# A minibinder for the heme-degrading monooxygenase HmoB

The target is the heme-degrading monooxygenase HmoB from Nitrosocosmicus.

Target sequence: MMIIVLGKFPAVYQGKEEEFEKWFNWSNQLLKGTPGLISRRLVKDRTGNYFAIVEFDSFDAFKAMHSSDVHKLIHKKASLLLNGMPKPEIFEVINTIS

Starting binder: MEDEEDPFELTEEQKKAMKELLRQMDILMDQAENGEEIDEEAVDKILELLKDYNFSDIYVEAFKELIEEVREEAKANKFQ

The two are predicted to dock like this:
């Protein structure tokens, strides 16, 4: 079953926003081609909070990517820009157009 | 046409080296967090593994950046 993972980032250290956006893009390059990863987006709301919206074709794909060594490296780099890690919320996709 | 090779996919040997790279990086990050002297043998090991296992520049640059930030954190924590 396809899922969406929503991850709200903690506040980015002041003055680090451009570097944070570049980090996310770099992390997408490392994760490109990950089995079962459909899409991975960085988004920002009207108040400036950052979120990751990630689609997987299965919960197993999410678990595999989340436990991978590449993901660990990505998270180590994030610690330079963020005070903490996003807390994921997981949604089952009930309806979609594709 | 065969699927194109993922330029970021690690070989089995690189996967094993990545585990050791991350272990050494954990040592450095713990030292920096605690305000301890950075273990230069761990730094040397990281750089050696990256070279010996032919990691692509995207990985090499990431670990080099982490090392530099670890050094800066360690320095900052010694002054607190």

All structures and binding outcomes here come from computational prediction, not from measurement.

## Step 1: p.Phe8Val, p.Leu10Phe, p.Ile58Val, p.Leu66Ala

These swaps are predicted to impair binding severely, leaving no reliable pose. In the starting binder, loop residue Phe8 rests on target Gln29 and Leu10 grazes target Val70. On helix 3, Ile58 meets target Trp26, Gln29 and Leu30, while Leu66 meets Lys76, Lys77 and Leu80. Three of these side chains shrink, probably sacrificing nonpolar contact. The starting design remains the running best.

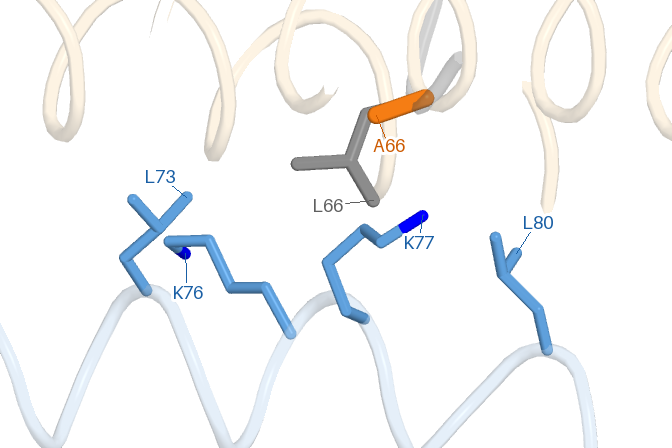
Binder swap p.Leu66Ala, overlaid on the earlier pose near target Lys76, Lys77 and Leu80, with the old side chain gray, the new orange and target residues blue. Here and below, any dashes link polar atoms that lie close in one sampled model; some don't hold up in repeat predictions, and the text doesn't count them.

## Step 2: p.Asp6Tyr, p.Phe8Tyr, p.Met18Leu

Predicted binding improves greatly, and this variant becomes the running best. Tyr6 lies against target Lys32, which Asp6 only brushed, and Tyr8 keeps the contact with target Gln29. On helix 1, Leu18 adds target Val70 to methionine's contact with Asp69. An aromatic ring suits lysine's hydrocarbon stem, and leucine suits valine, so either could contribute.

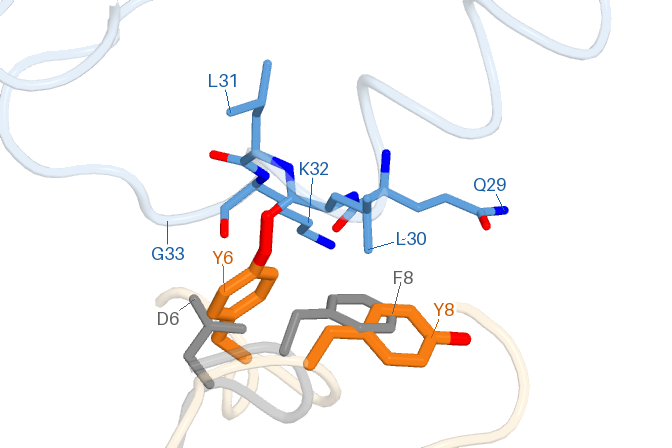
Binder swaps p.Phe8Tyr and p.Asp6Tyr beside target residues Gln29 to Gly33.

## Step 3: p.Tyr6Gln, p.Met29Phe, p.Ile58Val

This set is predicted to impair binding and is dropped. Gln6 lets go of target Lys32, Val58 loses target Gln29, and Phe29 on helix 1 only skims target Lys76, where methionine packed. Binder Asp26 gains a salt bridge to target Lys72, apparently too little compensation.

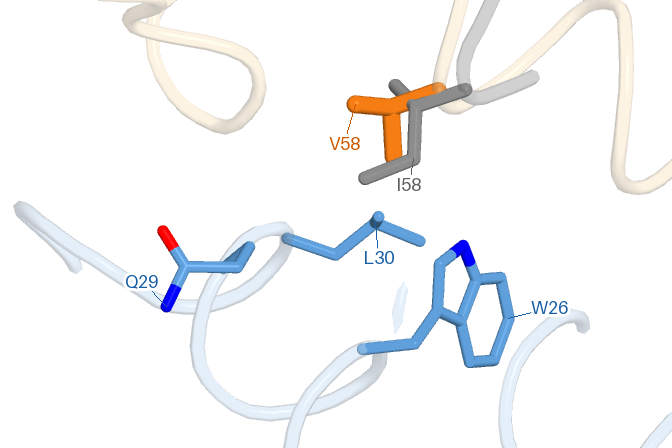
Binder swap p.Ile58Val beside target Trp26, Gln29 and Leu30.

## Step 4: p.Tyr8Phe, p.Leu22Asp, p.Ile58Val

The model predicts sharply impaired binding and finds no convincing pose. In the running best, Leu22 on helix 1 sits among target Asp69, Lys72, Leu73 and Lys76. Aspartate would replace that nonpolar packing with a charge beside another acid, a plausible cost, though the binder also loses Tyr8's hydroxyl and part of Ile58.

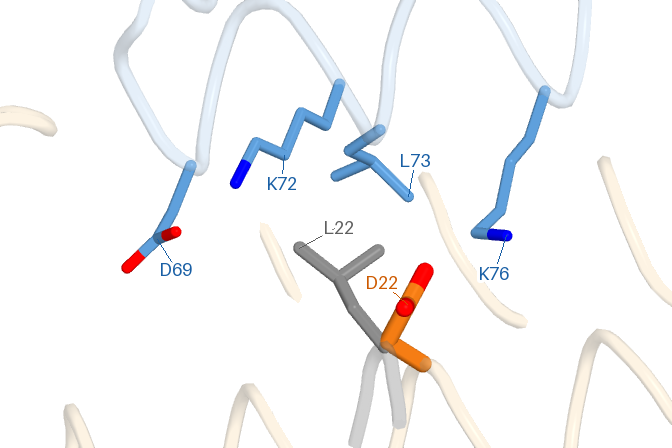
Binder swap p.Leu22Asp among target Asp69, Lys72, Leu73 and Lys76.

## Step 5: p.Lys15Arg, p.Leu66Ile

Predicted binding is essentially unchanged, and the running best stays. Arg15 on helix 1, like the lysine, hardly reaches target Asp69. Ile66 keeps target Lys77 but gives up Lys76 and Leu80, a narrower footprint that seems tolerable.

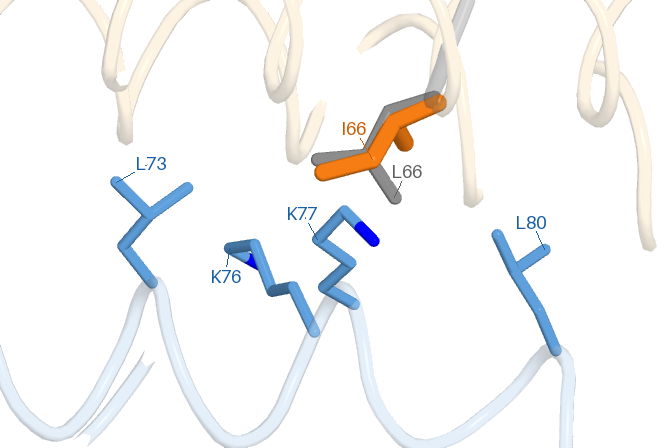
Binder swap p.Leu66Ile near target Lys76, Lys77 and Leu80.

## Step 6: p.Tyr6Ala, p.Leu22Phe, p.Ile58Val

Together these are predicted to impair binding heavily; no dependable pose emerges and none is kept. Alanine removes the ring from target Lys32, and phenylalanine may fit poorly against target Leu73. Every variant with Val58 has fared worse, but that swap never appears alone.

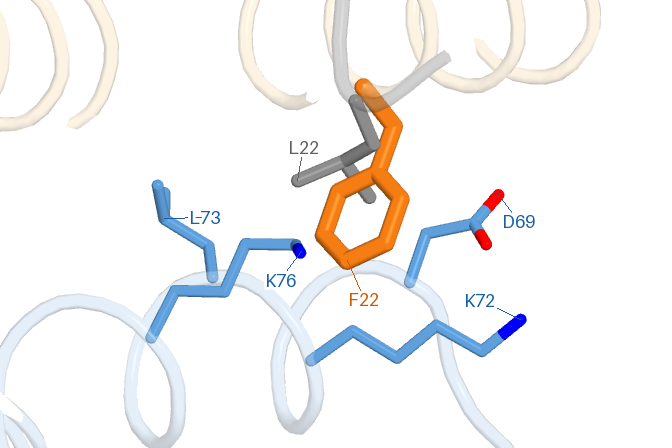
Binder swap p.Leu22Phe among target Asp69, Lys72, Leu73 and Lys76.

## Step 7: p.Leu18Arg, p.Leu22Tyr, p.Met29Trp

Binding is predicted to be badly impaired, with no trustworthy pose, so the running best holds. Three helix 1 residues, lying along the target from Asp69 to Lys76, all grow. Crowding is a likely explanation, and arginine also brings a charge toward nonpolar target Val70.

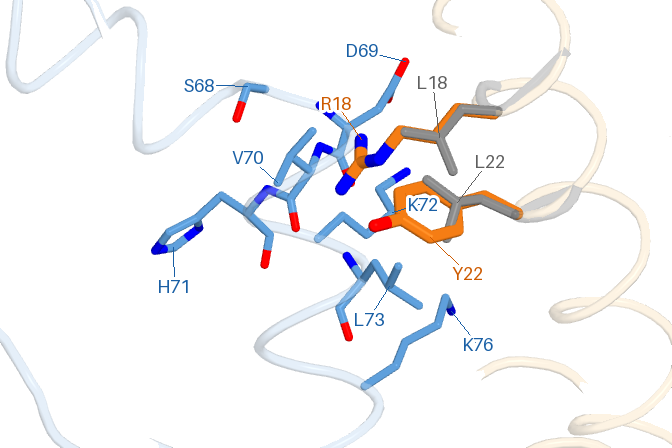
Binder swaps p.Leu22Tyr and p.Leu18Arg, overlaid on the earlier pose near target Asp69, Val70 and Leu73.

## Step 8: p.Asp26Ser, p.Glu65Asp, p.Leu66Phe

A large predicted impairment, with no settled pose, rules this variant out. Binder Asp26 and Glu65 form salt bridges with target Lys76 and Lys77, respectively. Serine removes one charge and aspartate shortens the other's reach, while Phe66 may crowd the same lysines.

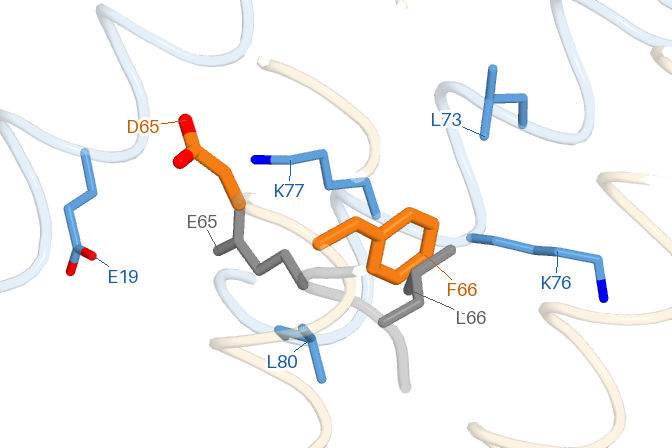
Binder swaps p.Leu66Phe and p.Glu65Asp near target Lys76, Lys77 and Leu80.

## Step 9: p.Leu18Met, p.Leu22Met, p.Tyr59Met, p.Glu65Asp

These swaps are predicted to impair binding greatly and are discarded; the pose becomes uncertain. Tyr59 on helix 3 spans target Leu30 and Leu73. Flexible methionines may match the target less well than that ring and the two leucines, and the shorter Asp65 may miss target Lys77.

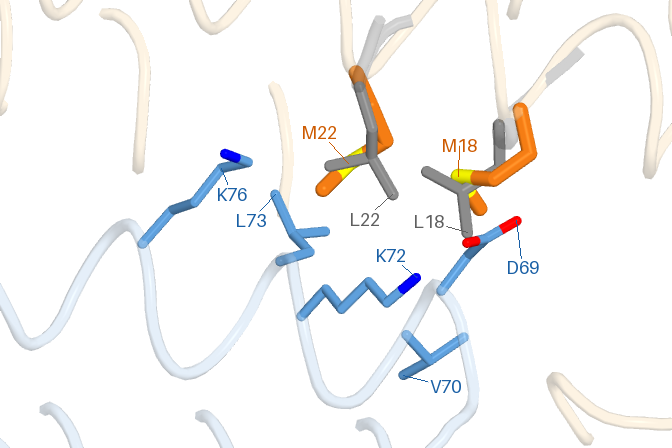
Binder swaps p.Leu22Met and p.Leu18Met near target Asp69, Val70 and Leu73.

## Step 10: p.Met29Phe, p.Ala62Gly, p.Leu66Ile

This combination is predicted to improve binding and becomes the running best. Phe29 now covers target Leu80 as well as Lys76, while Ile66 packs only on Lys77. Gly62 on helix 3 loosens alanine's contact with target Trp26. Binder Leu22 also loses target Lys76, and Ile58 loses Trp26. Since Phe29 made little contact in step 3, its fit probably depends on the accompanying swaps.

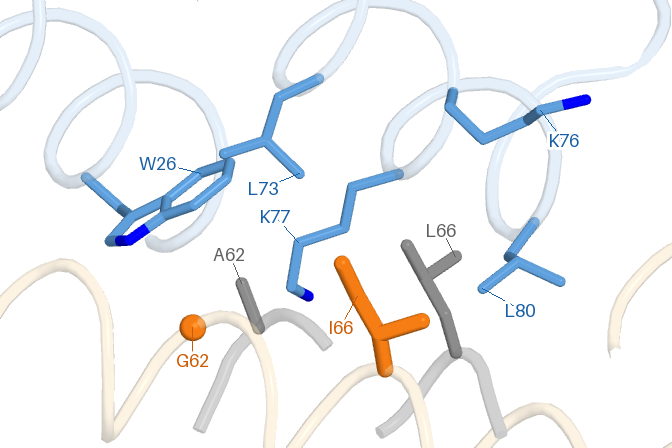
Binder swaps p.Leu66Ile and p.Ala62Gly near target Trp26, Lys77 and Leu80.

## Step 11: p.Glu72Lys, p.Glu73Ile

Predicted binding improves, and both helix 3 swaps are carried forward. Position 72 stays clear of the target, and position 73 only grazes target Leu80, before and after. Binder Glu65 gains packing against target Lys77, but the contacts offer little explanation.

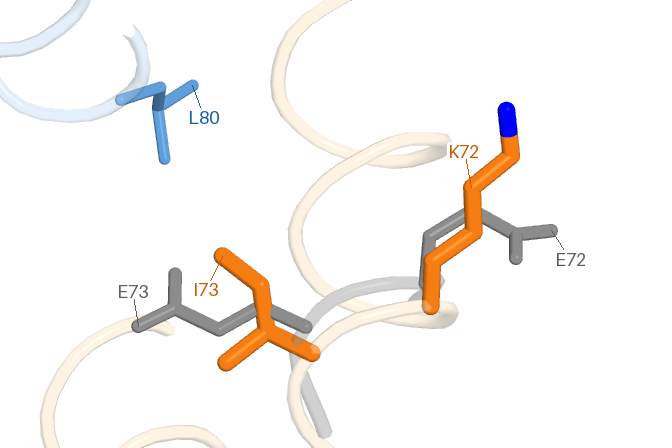
Binder swaps p.Glu73Ile and p.Glu72Lys, shown with target Leu80.

## Step 12: p.Leu22Lys, p.Ile66Met

The pair is predicted to impair binding drastically, leaving no credible pose, and is set aside. Lys22 would bring positive charge beside target Lys72 and Leu73. Met66 replaces a compact, branched residue that by now touches both target Lys77 and Leu80. Either swap could be responsible.

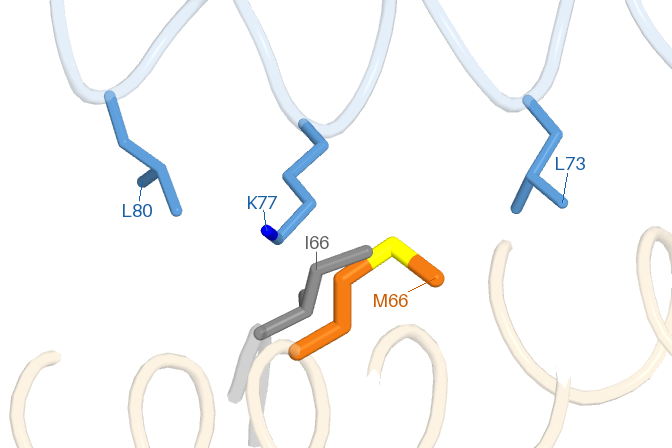
Binder swap p.Ile66Met near target Leu73, Lys77 and Leu80.

## Step 13: p.Leu10Ile, p.Leu18Ile

Predicted binding is strongly impaired, and the running best stands. Ile10 brushes target Val70 as leucine did, but Ile18 loses Val70 and keeps only Asp69. Binder Ile66 also slips off target Leu80. The swaps merely move a branch point, which suggests that shape matters beyond hydrophobicity.

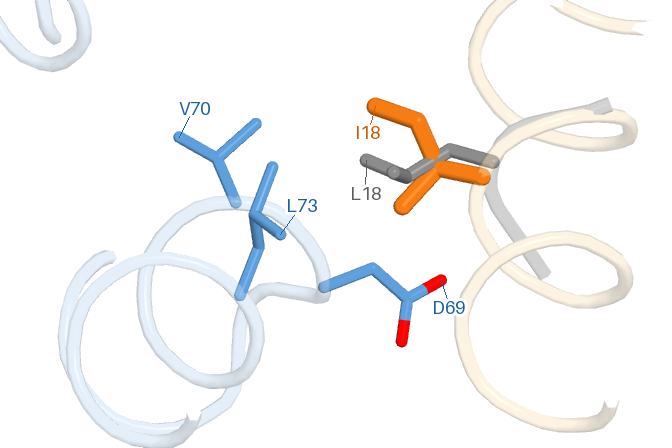
Binder swap p.Leu18Ile beside target Asp69, Val70 and Leu73.

## Step 14: p.Met1Asn, p.Glu2Asp, p.Pro7Leu, p.Val70Leu

These swaps are predicted to improve binding, giving a new running best. Binder positions 1 and 2 stay free, and Leu70 on helix 3 just reaches target Leu80. Unlike proline, Leu7 packs on target Leu30, which binder Ile58 relinquishes. Tyr6 adds target Gly33, while Tyr8 gains packing on target Leu31 and a backbone hydrogen bond with Leu30. Removing proline's backbone constraint may let the loop settle closer.

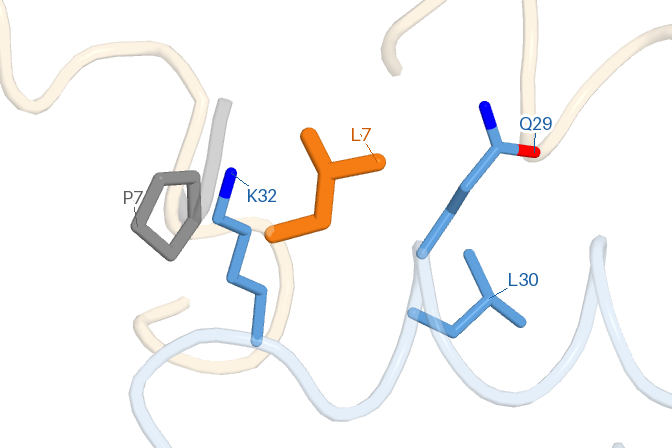
Binder swap p.Pro7Leu near target Gln29, Leu30 and Lys32, with the old binder overlaid on the new pose.

## Step 15: p.Leu18Arg, p.Ile66Phe

The prediction is for greatly impaired binding with no reliable pose, so neither swap is kept. Arginine could in principle pair with target Asp69, but it replaces leucine's nonpolar contact with Val70. Phenylalanine may be too bulky against target Lys77 and Leu80. Both residues also featured in earlier setbacks, always with other swaps.

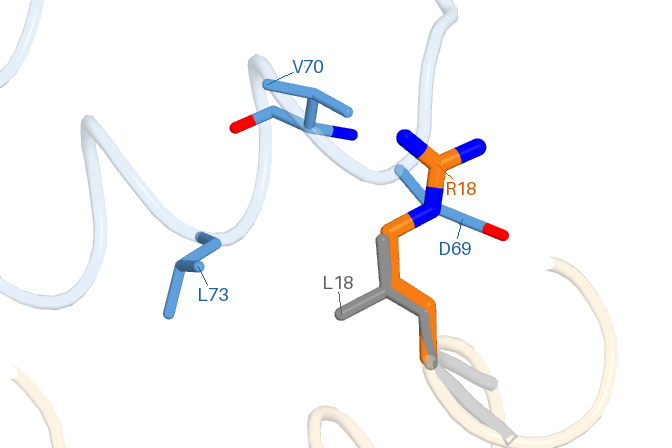
Binder swap p.Leu18Arg, overlaid on the earlier pose near target Asp69, Val70 and Leu73.

## Step 16: p.Tyr6Lys, p.Gln24Leu, p.Phe29Lys, p.Ala42Val

This set is predicted to impair binding substantially and is dropped. Lys6 leaves target Lys32 and Gly33, while Lys29 abandons target Lys76 and Leu80 and merely brushes Ser79. Both put positive charge where a ring covered a lysine, so repulsion may compound the lost packing. Binder Leu7 and Tyr8 also lose their hold on target Leu30. Positions 24 and 42 make no lasting contact either way.

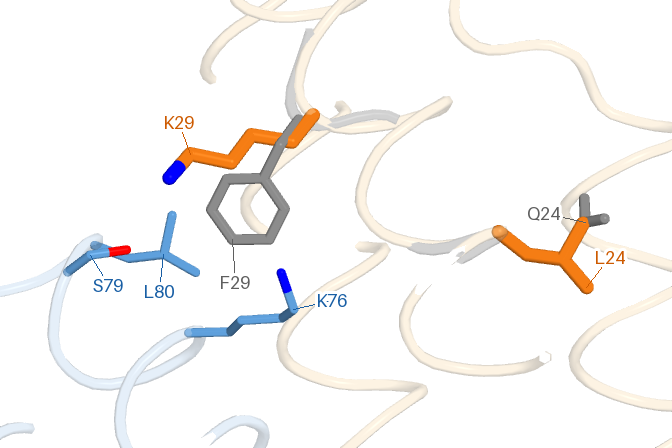
Binder swaps p.Phe29Lys and p.Gln24Leu, shown with target Lys76, Ser79 and Leu80.

## Step 17: p.Phe29Leu, p.Glu65Tyr

Binding is predicted to be markedly impaired, leaving the running best in place. Leu29 no longer engages target Lys76 or Leu80. Tyr65 still packs on target Lys77 and hydrogen-bonds to Glu19, but forfeits the salt bridge. The new bond, and binder Ile58's return to target Leu30, apparently cannot offset these losses.

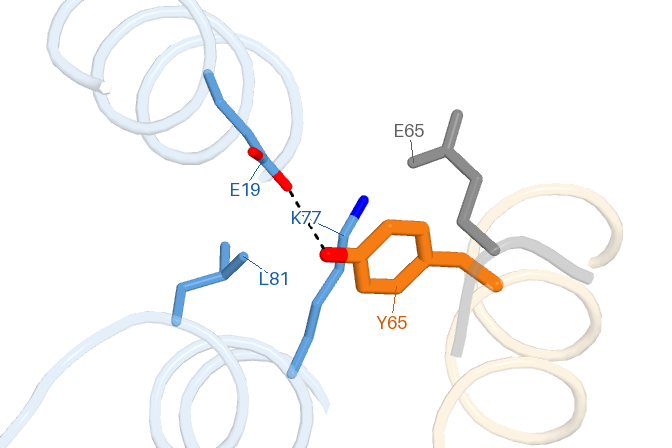
Binder swap p.Glu65Tyr near target Glu19, Lys77 and Leu81.

## Step 18: p.Asp26Glu, p.Tyr59Lys

The two swaps are predicted to impair binding severely, with no clear pose, and are not adopted. Lys59 puts a charge where tyrosine covered target Leu30 and Leu73, the likelier cost. Glu26 keeps its charge, though its extra length could disturb the bridge to target Lys76.

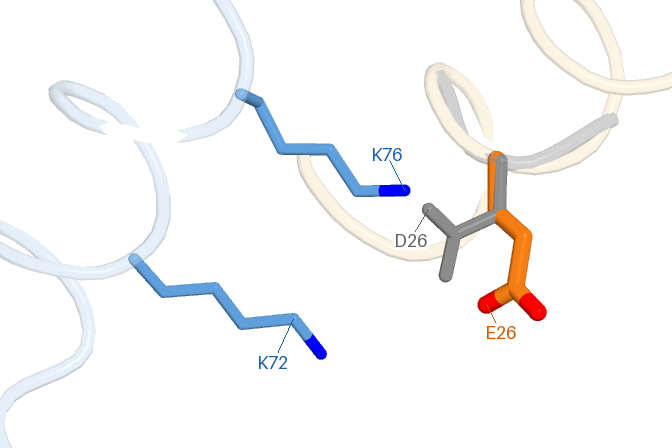
Binder swap p.Asp26Glu, overlaid on the earlier pose near target Lys72 and Lys76.

## The final design

The overall best is the step 14 design, which accumulates the swaps of steps 2, 10, 11 and 14. It has a confidently modelled interface and is predicted to bind far better than the starting binder.

Final binder: NDDEEYLYELTEEQKKALKELLRQMDILFDQAENGEEIDEEAVDKILELLKDYNFSDIYVEGFKEIIEELRKIAKANKFQ

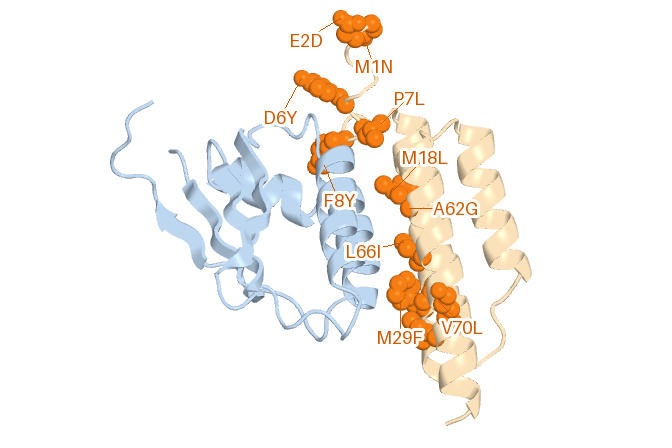
The final complex, with the target pale blue, the binder pale orange and side chains that differ from the start as orange spheres.

## What this target wants

The predictions favor a nonpolar center edged with charge pairs, although grouped swaps leave individual contributions uncertain.

In the binder's loop, they favor Tyr6 over target Lys32 and Leu7 against target Leu30. Tyr8 anchors this region, hydrogen-bonding to the backbone of target Leu30 and Lys32 and to Ser68, and packing against Leu31, Gly33 to Pro35, and Val70.

On the helices, they favor leucines at binder positions 18 and 22, facing target Val70 and Leu73. Binder Met25, Tyr59 and Phe63 also surround that Leu73, and Ile58 meets target Trp26 and Gln29. Target Leu80 is suited by an aromatic ring at binder position 29 and isoleucine or leucine at 66.

Around the edge, binder Asp26, Glu65 and Glu69 pair with target Lys76, Lys77 and Lys16, respectively, and binder Lys19 pairs with target Asp69.

The predictions disfavor variants that replace binder Leu22, trim Ile58, enlarge position 66, disturb the acids at 26 and 65, or put positive charge at 6, 18, 29 or 59.